# Substitutions in a minibinder against a CULT domain-containing protein

The starting design was a 75-residue minibinder with three helices, modelled against a CULT domain-containing protein from Thermodesulfobacteriota.

Starting design: NREERRRIRDEIVEEVQEKESDPKEIERLAMELVREAAIKKAKEKGLSEEEEEKYANAFFQQILLEVLFLLLFKQ

Target, possibly one domain of the full protein: MYAFRNGGRQGDETTPSVRQKIEKKAGEDEALFCKSCSNRITHRDQTISVSGSHTHTFFNPDGIVFELGCFRNAPGCLPAGEVTSEFTWFSGHVWCFALCRVCGVHLGWHYEMGESVFLGLILARLRE

Modelled complex:
Amino acid sequence: MYAFRNGGRQGDETTPSVRQKIEKKAGEDEALFCKSCSNRITHRDQTISVSGSHTHTFFNPDGIVFELGCFRNAPGCLPAGEVTSEFTWFSGHVWCFALCRVCGVHLGWHYEMGESVFLGLILARLRE
Amino acid sequence: NREERRRIRDEIVEEVQEKESDPKEIERLAMELVREAAIKKAKEKGLSEEEEEKYANAFFQQILLEVLFLLLFKQ
């Protein structure tokens, strides 16, 4: 018996959820990939809410909107740079950059507050 | 505005390269210089106090990323 992302405990993925998740099961395990190089970054089952929401909207200095999704883990990312509290978007958290482990493109930020850790990833830079 | 941000970034890269060669010190100095530029640039925009902080944050994160790519991450 094996089923970690579907809730059921079967490997299959030929279960009843196959039909309802055809689009979601394109990658079988609902992985999310670096849009630039297709490196596997994280998985939908790593989705978490931070400060009451999974998604958070921020602007760059040109006023262009981008949206972060919060994930508990993202093994395809590499933390980069020194950890700092300067200008953090998530109060109480220190951060560093999170890059794609394979191609080095900037995918988001690694955040820490005490033992709490998460990644805020730029959703437009991921693909299914 | 893109040209001005690029000029600021390049000036910071040049100053850091002149003053430091150790990766840890490169990051420290880069953060210091980018912080100063972000605060200065945000004040020049004439925004409300809340919007000034948001602008400085966005400027800091974007420019620091670019500076560190040129000095450390993409070398």

All structures and outcomes here were computed predictions, and nothing was measured in a laboratory.

Helix 3 supplied most of the interface. Binder N57, F60 and Q61 sat against an aromatic cluster formed by target F87, W89, W95 and W109. Binder L64, L65, F69 and the loop residue F73 covered a strand surface around target F97 and L99, while binder Y55, A58, F59 and Q62 surrounded target P61. From helix 2, E27, M31 and R35 followed the target loop from G81 to F87, and from helix 1, R5 formed a salt bridge with target D62. Each variant was made from, and compared with, the best design so far, called the template.

1. With N57M and F73W together, the modelled interface improved. On helix 3, methionine kept the asparagine's contacts with target F87 and W89 but gave up its hydrogen bonds to them. Tryptophan lay where phenylalanine had, against target A80, G81, F97 and L99, while binder F69 lost touch with L99. More nonpolar surface may have suited both hydrophobic patches, although neither substitution can be credited alone. Both were carried forward.

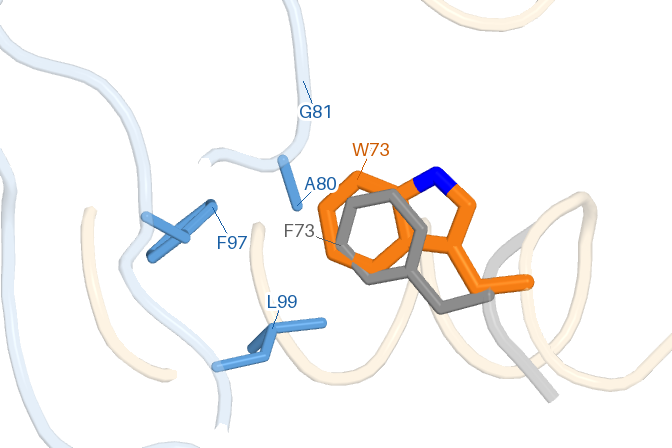
F73W beside target A80, G81, F97 and L99, with the old side chain in gray, the new one in orange and the target residues in blue. The close-ups each come from a single predicted structure, whose polar contacts are dashed; the description keeps to bonds found in a majority of the models.

2. R2Q and Q61E made the modelled interface deteriorate sharply, and the binder could no longer be placed reliably. R2, on helix 1, had only grazed target D62. Binder Q61 had rested against target W89 and W95, hydrogen bonding to W109 and the F87 backbone. Glutamate lacks glutamine's hydrogen bond donor and would bury a charge among aromatic rings, making it the likelier cause.

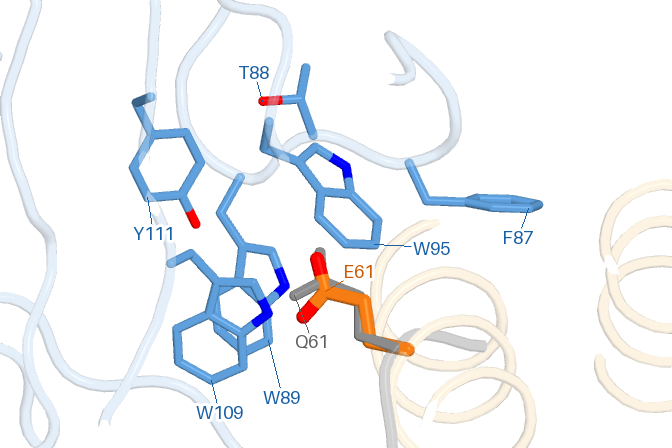
Q61E among target F87, T88, W89, W95, W109 and Y111.

3. L64A alone brought a large deterioration in the modelled interface. Alanine on helix 3 still touched target F97, as leucine had, but binder R5 and Q62 lost contact with target P61, and binder M31 with target T84. These distant losses suggest that leucine's bulk helped seat the whole binder.

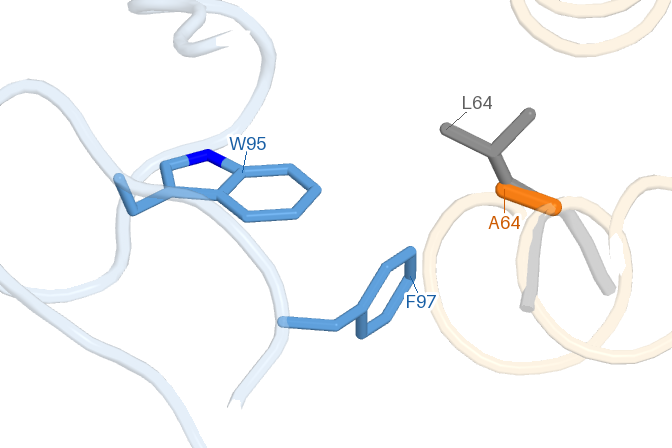
L64A next to target W95 and F97.

4. The modelled interface improved when A58G was combined with F60Y, both on helix 3. Alanine had leaned on target N60 and P61, which glycine only brushed, and binder F59 also left P61. Tyrosine kept phenylalanine's partners, target E86, F87 and W95. A ring with a polar tip may suit a site that is both aromatic and acidic, but the contacts did not clearly explain the gain. Both substitutions joined the template.

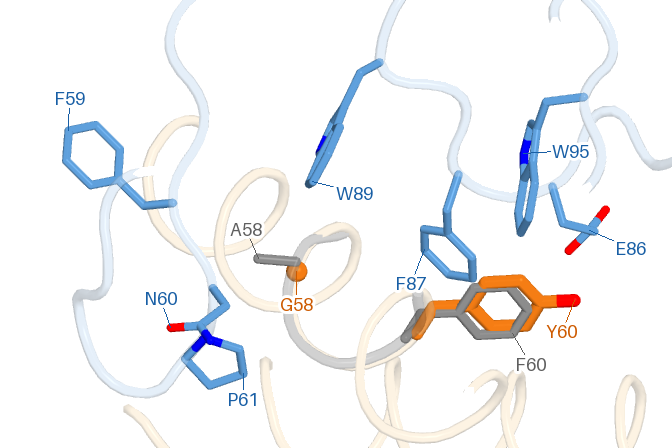
F60Y and A58G with target F59, N60, P61, E86, F87, W89 and W95.

5. After Y60V, the modelled interface deteriorated greatly. Valine retained target F87 but did not reach E86 or W95, and among other shifts, binder W73 lost target L99. A short, branched side chain probably could not span the gap between target loop and strand as an aromatic ring did.

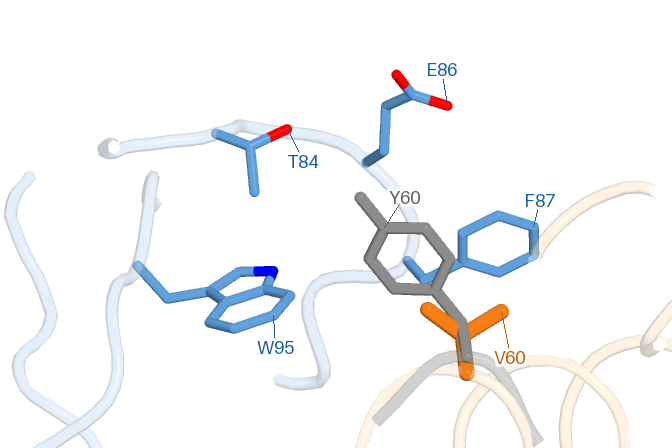
Y60V near target T84, E86, F87 and W95.

6. R35A caused the modelled interface to deteriorate severely, leaving no trustworthy placement of the binder. In the template, this helix 2 arginine had lain against target F87, without the salt bridge to target E86 seen in the starting design. Alanine may have been too short to support that loop, though the effect was large for such a modest contact.

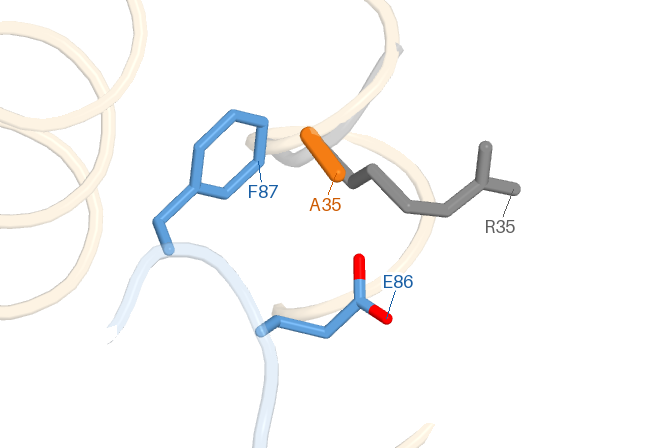
R35A overlaid on the template's pose, beside target E86 and F87.

7. R2Q by itself left the modelled interface essentially unchanged, and the template was kept. The arginine's faint contact with target D62 gave way to a glutamine with no consistent partner. Although the template had changed since variant 2, this result pointed further toward Q61E as the damaging substitution there.

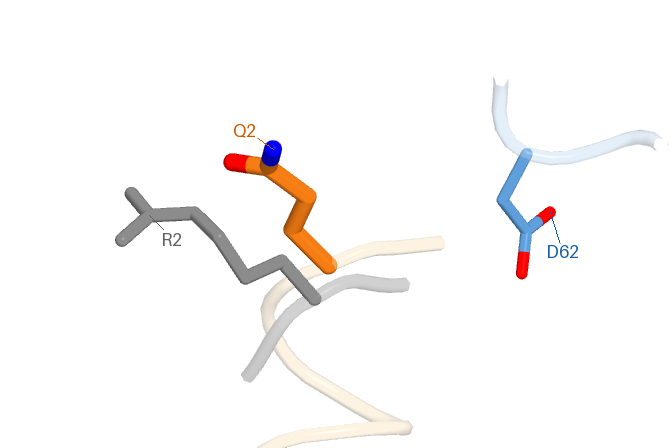
R2Q near target D62.

8. Pairing R35Y with Y55A led to a steep deterioration of the modelled interface. Binder R35 had touched target F87, and binder Y55, on helix 3, had touched target P61. The variant had no dependable pose in which to read new contacts. A rigid ring may have fitted poorly at one loop, or alanine may have uncovered the other, and the two effects could not be separated.

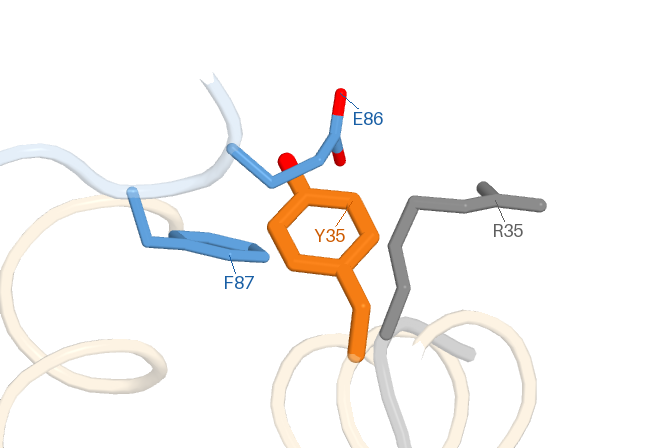
R35Y placed on the template's pose, with target E86 and F87.

9. With R35E, the modelled interface held about level, so the template stayed. Glutamate preserved the contact with target F87 despite lying near the like charge of target E86. Since charge reversal was tolerated and truncation to alanine was not, a flexible side chain with enough reach seemed to matter more here than charge.

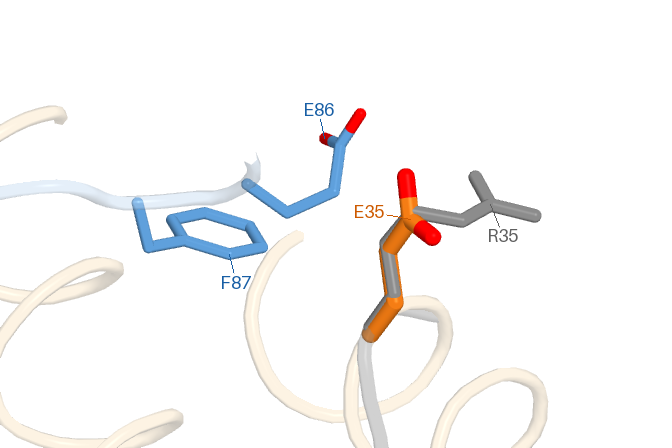
R35E beside target E86 and F87.

10. The variant carrying M57L and Y60N showed a greatly deteriorated modelled interface, with the binder's position uncertain. Binder M57 had met target F87 and W89, and binder Y60 had met target E86, F87 and W95. Losing the tyrosine ring was a plausible cause, as with valine earlier, but exchanging flexible methionine for branched leucine may also have contributed.

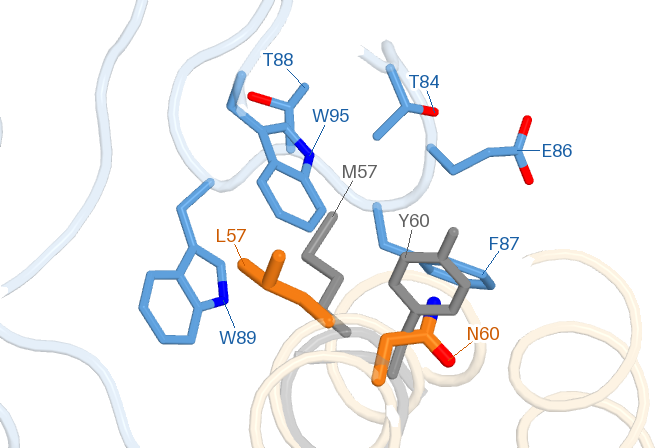
Y60N and M57L overlaid on the template's pose, with target T84, E86, F87, T88, W89 and W95.

11. A38M and Q62F were introduced together, and the modelled interface deteriorated. On helix 2, methionine settled against target F87, which alanine had scarcely reached. On helix 3, phenylalanine kept glutamine's contact with target P61 and added target N60, F66 and W109. Binder Y60 gained a hydrogen bond to target E86, while binder Y55 lost target P61. These changes, mostly gains, did not explain the result, a reminder that added contacts need not make a better interface.

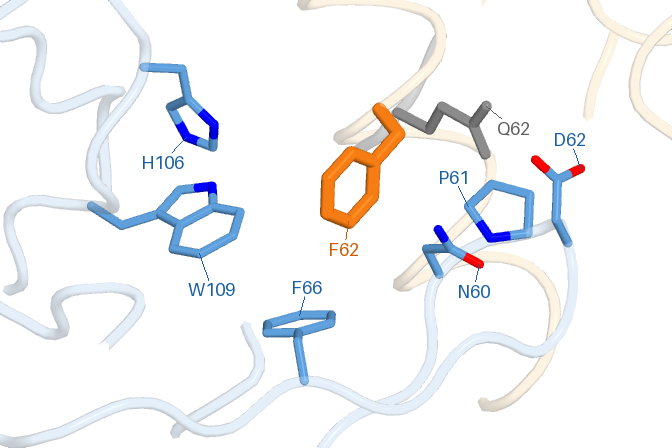
Q62F among target N60, P61, D62, F66, H106 and W109.

12. Q61H improved the modelled interface. Glutamine had touched target W89, W95 and W109, hydrogen bonding to W109 and the F87 backbone. Histidine lost those bonds but nestled against F87 and the same tryptophans. Its flat, polar ring probably filled the aromatic pocket better, and unlike glutamate it can readily remain neutral. This gain belonged to a single substitution, which entered the template.

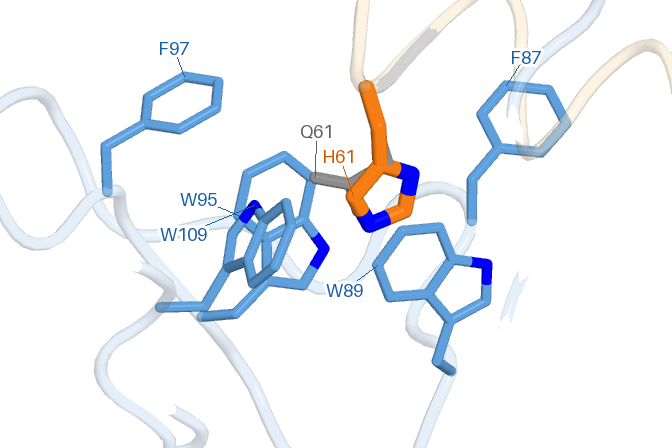
Q61H surrounded by target F87, W89, W95, F97 and W109.

13. Under Y55G and F69Y, both on helix 3, the modelled interface deteriorated. Glycine gave up the contact with target P61. At binder position 69, a nonpolar contact with target L99 was exchanged for hydrogen bonds to the backbone of target G104 and H106. Either lost contact could have mattered, as could glycine's tendency to loosen a helix.

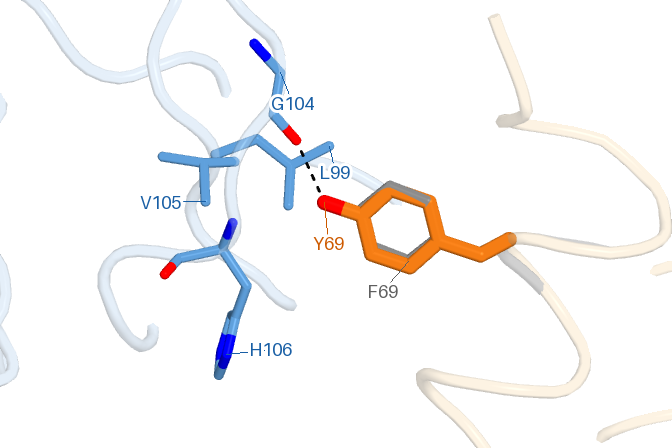
F69Y near target L99, G104, V105 and H106.

14. Y55F with Q62I produced a deterioration in the modelled interface. Phenylalanine only skimmed target P61, where tyrosine had made fuller contact. Isoleucine touched target N60, P61 and F66 but could not keep the hydrogen bond that binder Q62 made to N60 in this template. Elsewhere, binder R2 lost its salt bridge to target D62, and binder L68 left target F97. Together with variant 11, this hinted that binder position 62 preferred a polar residue, though neither variant isolated it.

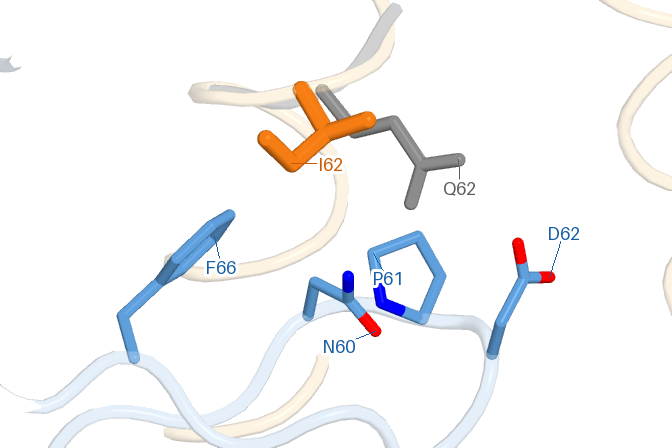
Q62I beside target N60, P61, D62 and F66.

15. R35K made little difference to the modelled interface and was not retained. The arginine now rested against target E86, and lysine kept that contact while adding a salt bridge. The lack of benefit agreed with the idea that reach counted for more than charge at this position.

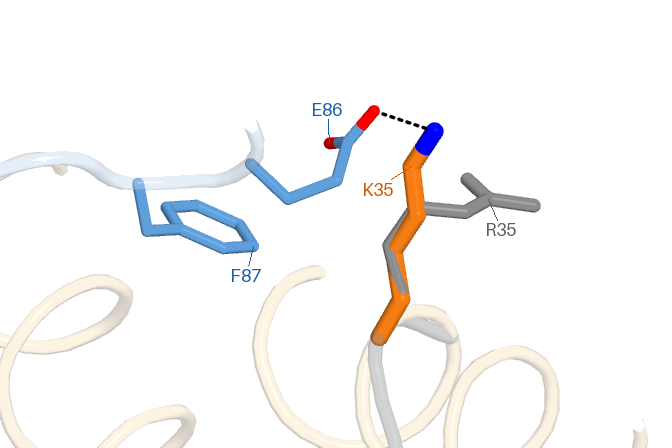
R35K with target E86 and F87.

16. The modelled interface stayed much the same with R5Q, which was also left out of the template. On helix 1, arginine had contacted target P61 and formed a salt bridge with target D62, whereas glutamine hardly reached either. That ion pair apparently contributed little, perhaps because binder R2 remained at D62 and drew closer against it.

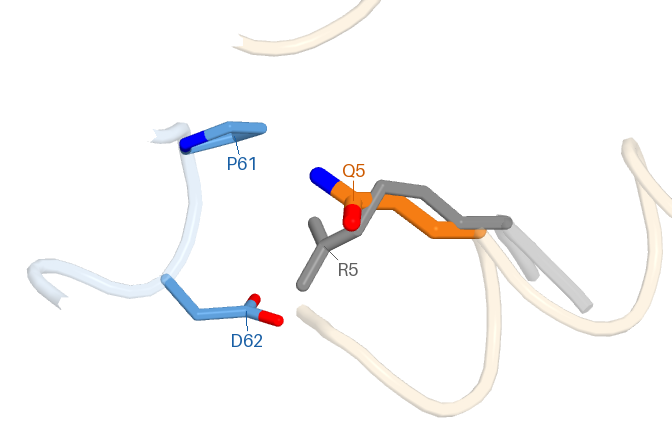
R5Q near target P61 and D62.

17. When Q62I was paired with L64E, the modelled interface deteriorated drastically, and no reliable arrangement emerged. Binder Q62 had hydrogen bonded to target N60, and binder L64 had covered target F97. Q62I had appeared in the milder decline of variant 14, so placing a charge against the hydrophobic F97 was the likelier source of the extra damage.

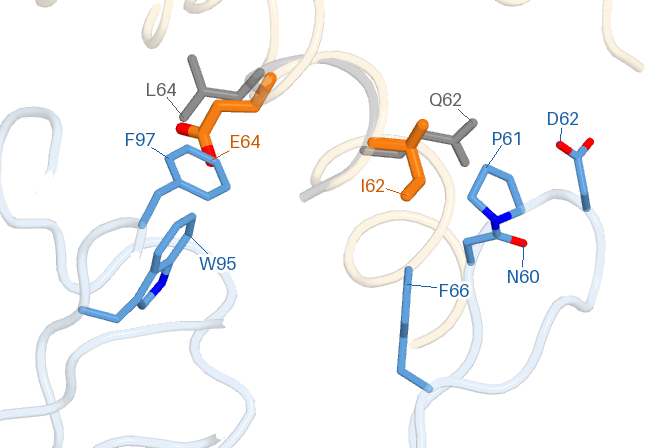
Q62I and L64E laid onto the template's pose, with target N60, P61, D62, F66, W95 and F97.

18. E27I and A38R, both on helix 2, gave a large deterioration of the modelled interface and an unresolved pose. Binder E27 had lain along target G81 and E82, hydrogen bonding to the E82 backbone despite their like charges. An isoleucine side chain cannot make such a bond, and arginine may have crowded target F87 where binder A38 had fitted. Their separate effects remained unknown.

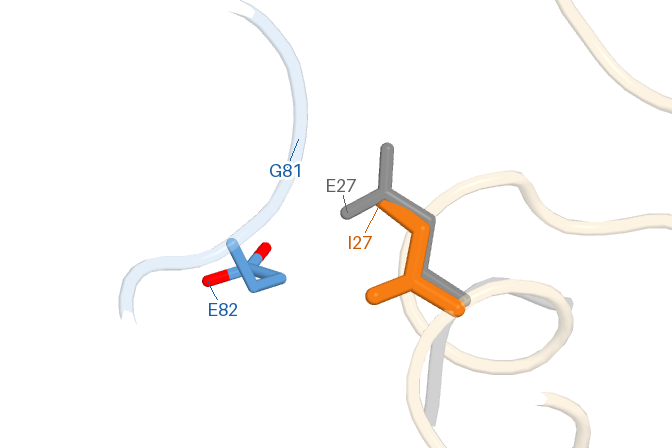
E27I overlaid on the template's pose, beside target G81 and E82.

19. Following H61V, the modelled interface deteriorated sharply, with no convincing placement of the binder. Histidine had occupied the pocket formed by target F87, W89, W95 and W109. Valine was probably too short and lacked the flat, polar end shared by histidine and glutamine, so hydrophobicity alone did not seem to satisfy this site.

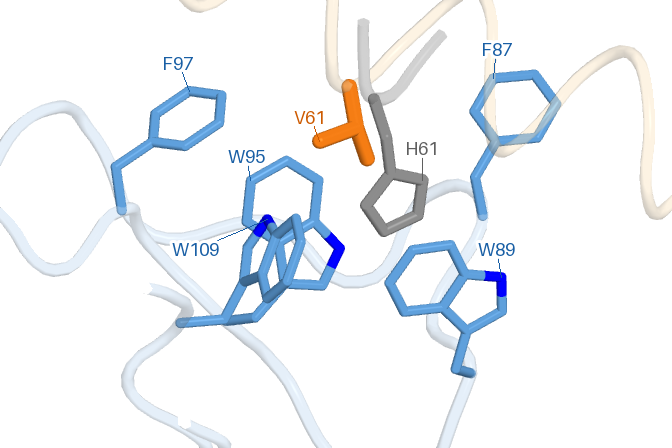
H61V among target F87, W89, W95, F97 and W109.

The best design overall was variant 12, which carried N57M, A58G, F60Y, Q61H and F73W. Its modelled interface was confidently predicted and greatly improved over the start.

Final design: NREERRRIRDEIVEEVQEKESDPKEIERLAMELVREAAIKKAKEKGLSEEEEEKYAMGFYHQILLEVLFLLLWKQ

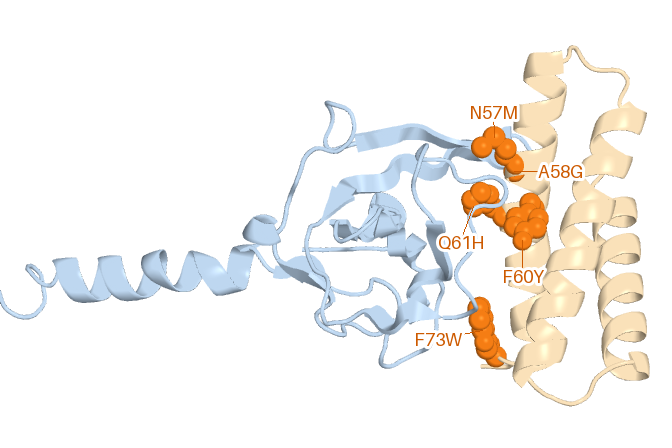
The whole final complex, with the target in pale blue, the binder in pale orange and the side chains that differ from the start as orange spheres.

Against this target, the predictions favored a helix that filled the aromatic cluster and covered the neighboring hydrophobic strands. At binder position 61, histidine did best in the tryptophan-lined pocket, ahead of glutamine. Position 60 favored an aromatic ring reaching target F87 and W95, and position 64 a bulky nonpolar residue such as leucine over target F97. Binder M57 with W73, and G58 with Y60, were favored as pairs, with their individual shares unknown.

Around that core, binder position 35 accepted arginine, lysine or glutamate, and either arginine at positions 2 and 5 could become glutamine with little predicted effect. Paired substitutions gave more tentative support for keeping binder E27, A38, Y55, Q62 and F69. The predictions argued against shortening the side chains at binder positions 35, 60, 61 and 64 and, less directly, against a negative charge at 61 or 64 or a hydrophobic residue at 62.